# An antibody Fv against the N-terminal face of integration host factor

The binder covers a surface near the N-terminus of integration host factor, a DNA-bending protein from Gammaproteobacteria: a short helix, the loop after it and the start of the next helix. All structures and binding changes here are computational predictions, unconfirmed by measurement.

Target: MRKPELAGAISKSLDMNLGDGQEILSIILEEITLAISRKEEVTLPGFGTFVPRFRKERQGKNPRDGSVITIAAHHAVIFRPHKKLKEIF

Starting Fv: VH: EVQLQESGPSLVKPSQTLSLTCSVTGDSITSDFWSWIRKFPGNKLEYMGYISRRGKTEYHPSLKSRISITRDTSKNQYYLQLNSVTTEDTATYYCARVDGDYWGQGTSVTVSS VL: DIVLTQSPATLSVTPGDSVSLSCRASQSVSEFLHWYQQKSHESPRLLIKYASTLESGIPSRFSGSGSGTDFTLSINSVETEDFGMYFCQQLLKFPYTFGGGTKLEIK

Predicted structure:
Amino acid sequence: MRKPELAGAISKSLDMNLGDGQEILSIILEEITLAISRKEEVTLPGFGTFVPRFRKERQGKNPRDGSVITIAAHHAVIFRPHKKLKEIF
Amino acid sequence: EVQLQESGPSLVKPSQTLSLTCSVTGDSITSDFWSWIRKFPGNKLEYMGYISRRGKTEYHPSLKSRISITRDTSKNQYYLQLNSVTTEDTATYYCARVDGDYWGQGTSVTVSS
Amino acid sequence: DIVLTQSPATLSVTPGDSVSLSCRASQSVSEFLHWYQQKSHESPRLLIKYASTLESGIPSRFSGSGSGTDFTLSINSVETEDFGMYFCQQLLKFPYTFGGGTKLEIK
């Protein structure tokens, strides 16, 4: 399922045109993105949590030749599914 | 399997009202959005309008003064009514699901004296 | 209304050729563009939904690409059954307009 298809499902559930469904979905994704950019978690009970993480500098290996390389400190985002989402199978 | 079938007159006189029926099987018309689309001579397609899950309609601006799309959920049918027709309304008329995955076979309508 | 301009109007090819058909929108439609095939005396048949998703039951020689205003339908190794009309439709902004079509014909 791709973003336009999810927007279509939203629009049909709310009885609105496809453009409105896309606007709603885009606003939700933008707000999640903005919260993460502020280093805030986004918790959606029964679904999951988006967690911003800081990864400190470390040593690693170049997979091509095995030489030691420096992996710079950086920010990452992870998603932790909640129990309800994990149990849908 | 979803199936759509158009029915109605093939000939309508100028100034009269064109009335078409789309019969839907294999899905409830209240579970999706349903369209009327027409194809003019010369292969030009025009999206006329739709009816939503809850019965809300959207109409092409050029047709808004004379088009009506309605439904009967107990018969699982939806309808096109086009008032005050002219020869320029001569076309093949299709009913279709808004997603474009299911179409009726089309019905040829000629507007002529 | 959003205008969709299809080019070329007619494309003459030999079976086995690979071809690309163009659809250009007068303003962005994001990925909300469908491609249809229509053969003589038949209803339109959905090929590609949302610019690039192949509809179930459509041969994999068909593919779609693009977003915004510039879209392409590609047919890899055209077969004799592929000749006919091809239309694009945008579904972002009502009315959900169609392009003028490209006729794919045997050379």

Binder residues carry H: (heavy chain) or L: (light chain), and target residues have no prefix. Numbering is sequential along each chain. Each round mutates the reference, the best design so far.

## The two ends of the site

Round 1. The predicted effect of L:S52->N is that binding gets neither stronger nor weaker. Serine and asparagine at this CDR-L2 position both hydrogen bond to R2, so the larger amide appears to add nothing. The reference keeps serine.

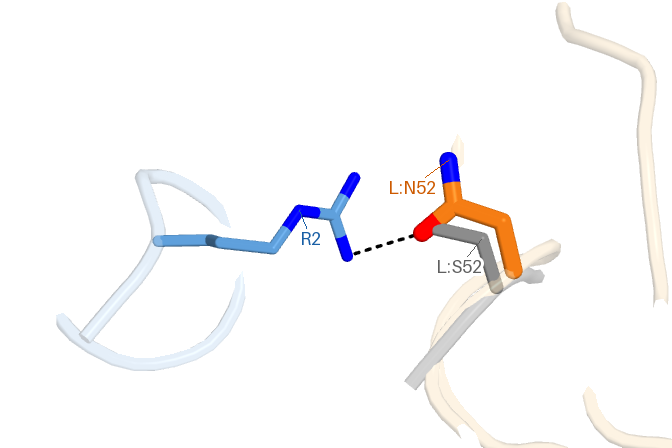
L:S52->N beside R2, with the old side chain in gray, the new one in orange and the target in blue. Dashes in these pictures mark polar contacts in a single prediction; the discussion ignores those that don't recur across predictions.

Round 2. In complex with the target, the variant with L:L92->W and L:Y96->K has reduced predicted affinity. In CDR-L3, L:L92 rests against Q22 and L:Y96 grazes N17 and L18. The variant cannot be placed reliably, so any crowding by tryptophan or cost of a charge near L18 is conjecture. Neither mutation is kept.

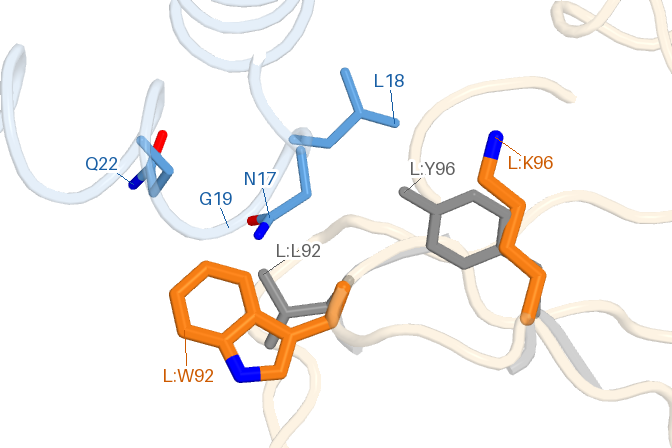
L:L92->W and L:Y96->K with N17, L18, G19 and Q22.

Round 3 tries H:D32->W, H:D99->E and L:L92->N; binding drops sharply, per model. H:D32 in CDR-H1 and H:D99 in CDR-H3 both form salt bridges with K12. Tryptophan removes one charge, glutamate lengthens the other side chain, and asparagine replaces the leucine against Q22. Disturbing the acidic pair is a plausible cause, but no trustworthy complex emerges to show it. All three are dropped.

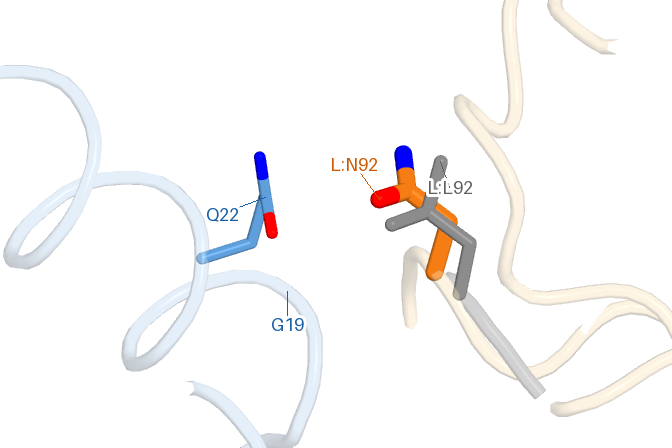
L:L92->N with G19 and Q22.

Round 4. The model suggests that H:K56->Y with L:T53->V leaves affinity lower than before. H:K56 in CDR-H2 brushes D15, and L:T53 in CDR-L2 hydrogen bonds to R2. Tyrosine gives up a positive charge near an acid, and valine lacks threonine's hydroxyl. Either could matter, though the variant's placement is uncertain. The reference stands.

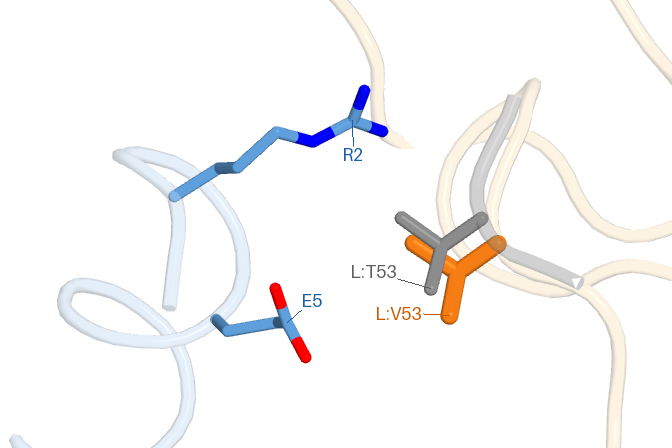
L:T53->V with R2 and E5.

## The first helix and the D15 loop

Round 5. L:Y50->W is expected to leave binding about as strong as it was. Both rings lie against P4 and E5, and the hydrogen bond to R2 persists because it uses the binder's backbone. This CDR-L2 position seems to accept either aromatic, and tyrosine stays.

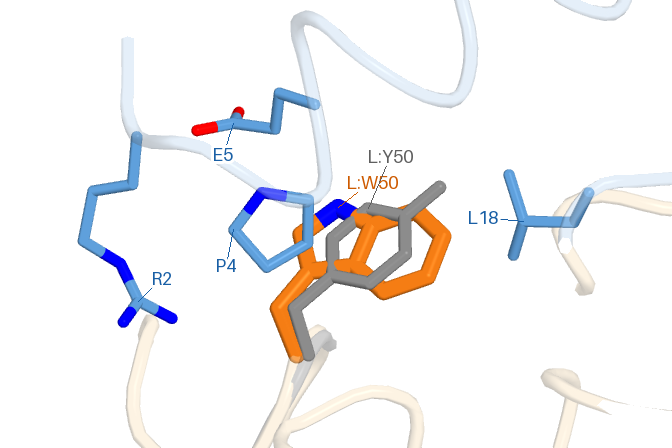
L:Y50->W with R2, P4, E5 and L18.

Round 6. The H:F33->Q and L:Y50->K variant is predicted to have greatly reduced affinity. H:F33 in CDR-H1 sits against K12, D15 and M16, while L:Y50 covers P4 and E5. Replacing both rings with flexible polar side chains may strip away too much packing surface, although the model finds no convincing arrangement to inspect. Both are discarded.

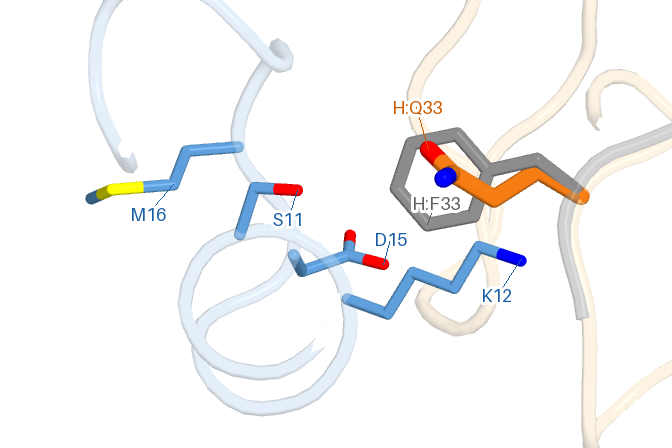
H:F33->Q, laid onto the earlier design's pose, with S11, K12, D15 and M16.

Round 7 tries H:F33->E, L:F32->Y and L:L92->Q; modelled binding falls steeply. Glutamate would bring a negative charge near D15. Tyrosine adds a hydroxyl to the CDR-L1 ring that meets P4, L18 and Q22, and glutamine makes the neighbouring contact with Q22 polar. With the complex unresolved, no single mutation can be blamed, and none is kept.

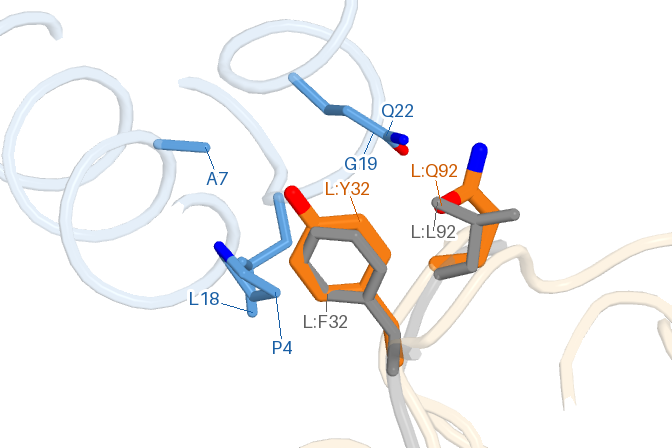
L:F32->Y and L:L92->Q with P4, A7, L18, G19 and Q22.

Round 8. The model suggests that H:F33->I leaves affinity higher than before. Isoleucine touches only K12, giving up D15 and M16, and CDR-H2 rearranges its contacts. H:K56 gains a hydrogen bond to the D15 backbone. H:R53 trades its bond to the K12 backbone for one to S13 and comes close to K12's like charge, while the backbones of H:R53 and H:R54 let go of D15. This mixed exchange does not clearly explain the gain. The variant becomes the reference.

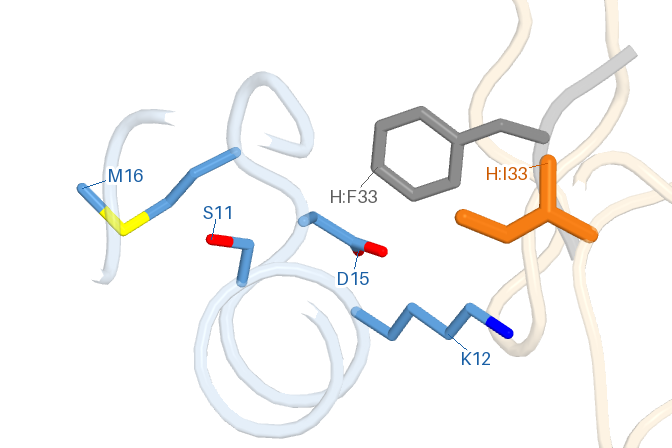
H:F33->I with S11, K12, D15 and M16.

## The loop from D15 to L18 and the helix beyond

Round 9. With H:S52->T and L:F32->W, binding is predicted to get weaker. Threonine in CDR-H2 touches D15 but lacks serine's hydrogen bond to it. Tryptophan keeps L18, G19 and Q22 but loses P4. L:K49 gains a salt bridge with E5, yet L:E31 loses both P4 and its salt bridge with R2, and L:Y50 loses its backbone bond to R2. These lost contacts at the N-terminus may explain the result, and the pair is not adopted here.

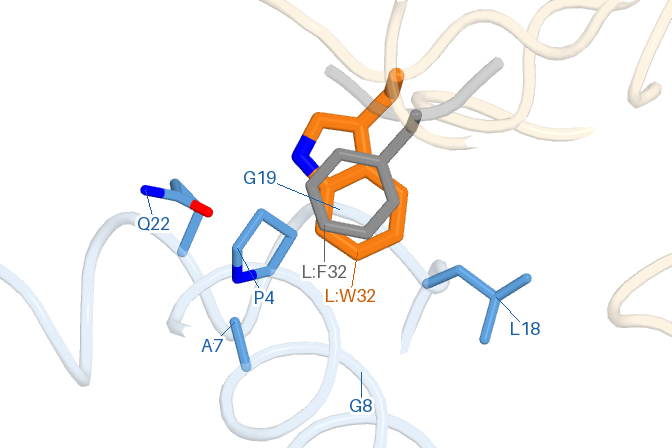
L:F32->W with P4, A7, G8, L18, G19 and Q22.

Round 10. For the bound Fv, H:I33->Y with H:K56->R is predicted to enhance affinity. Where isoleucine meets only K12, tyrosine lies against K12, D15, M16 and L18 and hydrogen bonds to the backbone of S11 and M16. Arginine keeps lysine's bond to the D15 backbone, adds one to the M16 backbone and forms a salt bridge with D15.

Nearby, H:Y50 bonds to N17, H:R53 and H:R54 regain their backbone bonds to D15, and H:R53 moves away from K12's charge. The bond from H:R53 to S13 and the contact of L:F32 with L18 are lost. Both new side chains plausibly suit a loop with exposed backbone groups, though their contributions cannot be separated. Both enter the reference.

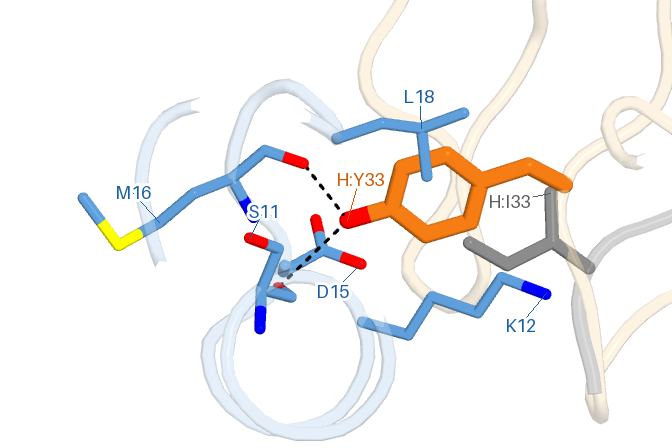
H:I33->Y with S11, K12, D15, M16 and L18.

Round 11 tries H:S52->T, L:F32->W and L:Y96->L; binding rises, per model. Threonine now both touches D15 and hydrogen bonds to it. Tryptophan keeps P4, G19 and Q22, extends to A7 and L18, and hydrogen bonds to Q22. Leucine makes no lasting target contact, giving up tyrosine's bonds to N17 and the L18 backbone. However, H:R56 now bonds to N17 and H:Y50 to the L18 backbone, while H:Y33 loses L18.

The first two mutations also appear in round 9, so their value seems to depend on context: the smaller L:L96, the round 10 mutations, or both. All three are carried forward.

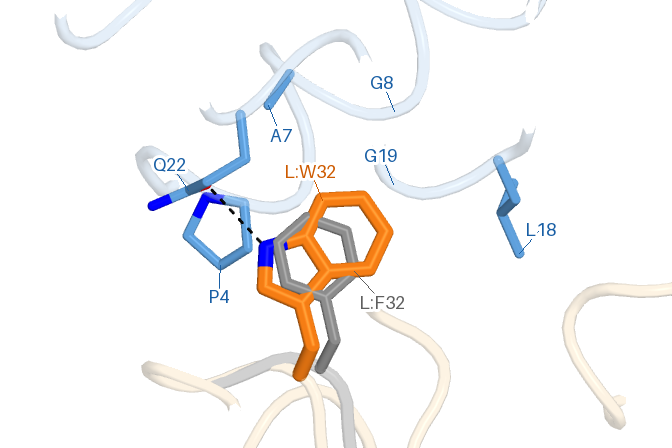
L:F32->W with P4, A7, G8, L18, G19 and Q22.

## The CDR-L2 and CDR-H2 flanks

Round 12. The model suggests that L:Y50->I leaves affinity lower than before. Isoleucine keeps the backbone bond to R2, still meets P4 and E5, and adds contact with R2, so the contacts alone do not explain the drop. Given round 5, a flat ring may fit over P4 better than a branched chain. Tyrosine stays.

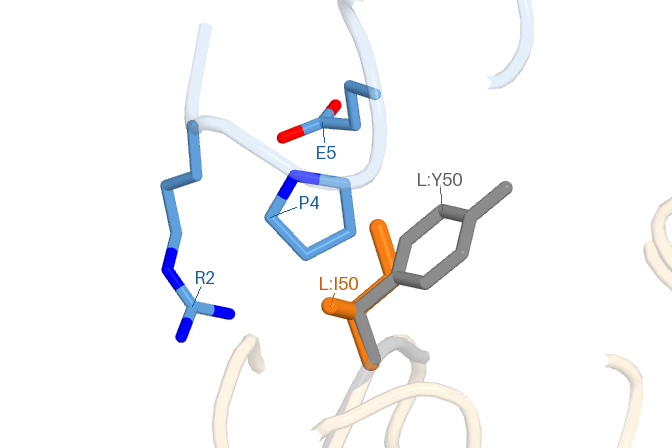
L:Y50->I with R2, P4 and E5.

Round 13. Together, H:R54->K, H:E58->R and L:L92->N are expected to weaken binding. In CDR-H2, lysine preserves the contacts with D15 and arginine still touches N17. Asparagine exchanges leucine's packing against G19 and Q22 for a hydrogen bond to Q22. H:Y50 loses its bond to N17, and H:R56 its bond to the M16 backbone. An extra positive charge near H:R56 may unsettle that network, or the lost packing may matter more. The reference is unchanged.

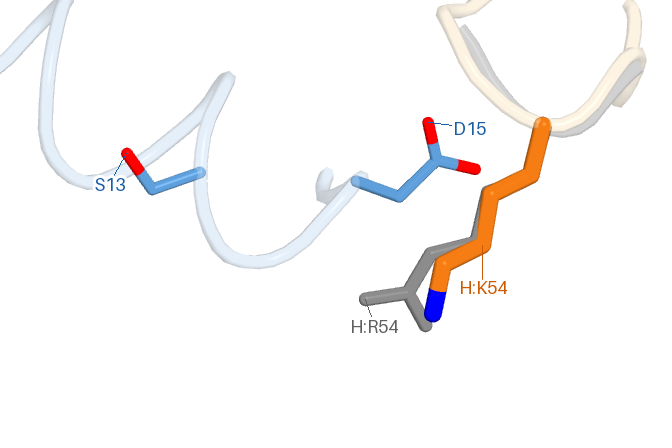
H:R54->K with S13 and D15.

Round 14. The H:R56->D and L:Y50->M variant shows a large loss of computed affinity. Arginine's bonds to N17 and the backbone of D15 and M16 vanish, and aspartate puts a negative charge close to D15. Methionine retains P4 and the backbone bond to R2 but loses E5. The charge reversal looks the likelier cause, though it is not tested alone. Neither is kept.

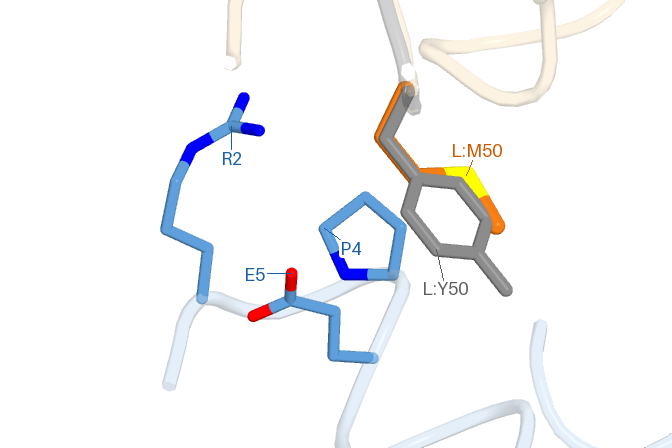
L:Y50->M with R2, P4 and E5.

## The K12 and R2 salt bridges and the central contacts

Round 15 tries H:D99->K and L:E31->D; predicted binding drops sharply. In the reference, H:D99 pairs with K12, while L:E31 in CDR-L1 pairs with R2 and touches P4. The variant binds in a different modelled orientation, with lysine bonding to the D15 backbone and aspartate pairing with K12. Losing the original charge matches may be what displaces the Fv. Both mutations are dropped.

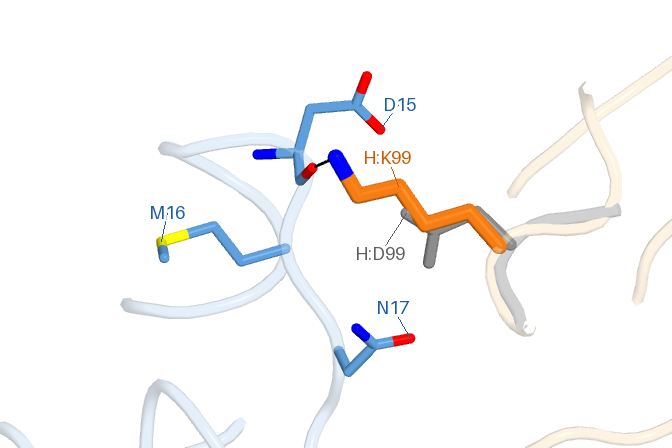
H:D99->K, with the old binder laid onto the new pose, beside D15, M16 and N17.

Round 16. The model suggests that the reversions H:T52->S and L:W32->F leave affinity lower than before. Serine keeps the hydrogen bond to D15 but not the packing. Phenylalanine loses A7, L18 and the hydrogen bond to Q22. The bonds from H:Y50 to the L18 backbone and from H:R56 to N17 also disappear. Since L:L96 remains, threonine and tryptophan appear to contribute as a pair, with their separate shares unknown. The reference keeps both.

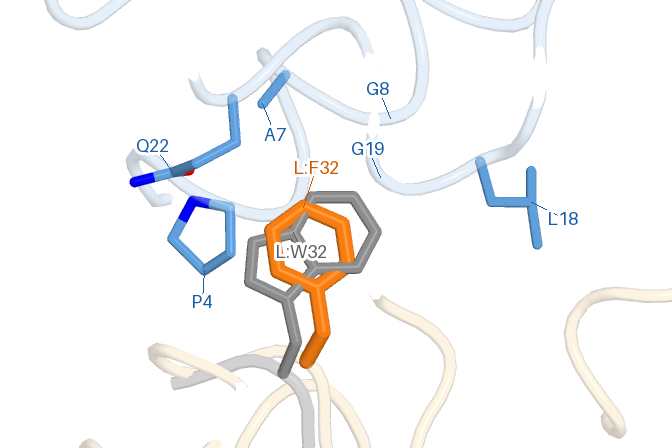
L:W32->F with P4, A7, G8, L18, G19 and Q22.

## What the target wants from a binder

The best design comes from round 11 and carries H:F33->Y, H:S52->T, H:K56->R, L:F32->W and L:Y96->L. Its predicted binding is far better than that of the starting Fv, with moderate confidence in the modelled interface.

Final Fv: VH: EVQLQESGPSLVKPSQTLSLTCSVTGDSITSDYWSWIRKFPGNKLEYMGYITRRGRTEYHPSLKSRISITRDTSKNQYYLQLNSVTTEDTATYYCARVDGDYWGQGTSVTVSS VL: DIVLTQSPATLSVTPGDSVSLSCRASQSVSEWLHWYQQKSHESPRLLIKYASTLESGIPSRFSGSGSGTDFTLSINSVETEDFGMYFCQQLLKFPLTFGGGTKLEIK

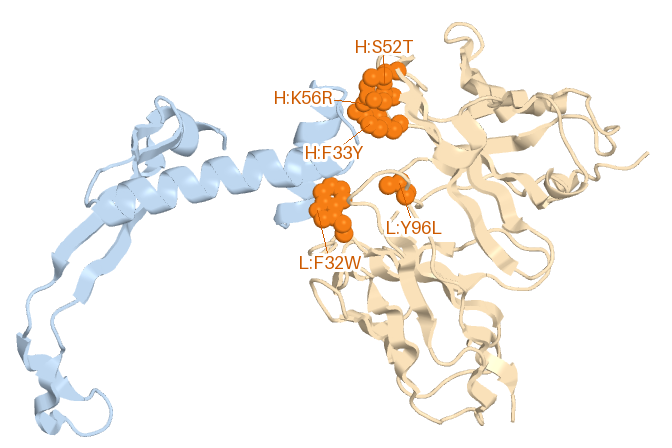
The whole final complex, with the target in pale blue, the binder in pale orange and side chains that differ from the start as orange spheres.

The predictions favor acidic partners for the target's basic residues: H:D32 and H:D99 at K12, and L:E31 at R2. Along the stretch from S11 to L18, they favor side chains that can hydrogen bond to the target's backbone, notably H:Y33 and H:R56, supported by H:Y50 and by H:T52 at D15.

On the light chain, they favor an aromatic at L:50 over P4 and E5, small polar residues near R2, and leucine at L:92 against Q22. They also favor L:W32 spanning from P4 to Q22, but only as tested alongside H:T52, H:Y33, H:R56 and L:L96.

They disfavor an acid facing D15, removal of the acids at K12, and loss of the ring at L:50. Only the last is tested by a single mutation, so the other two are less certain.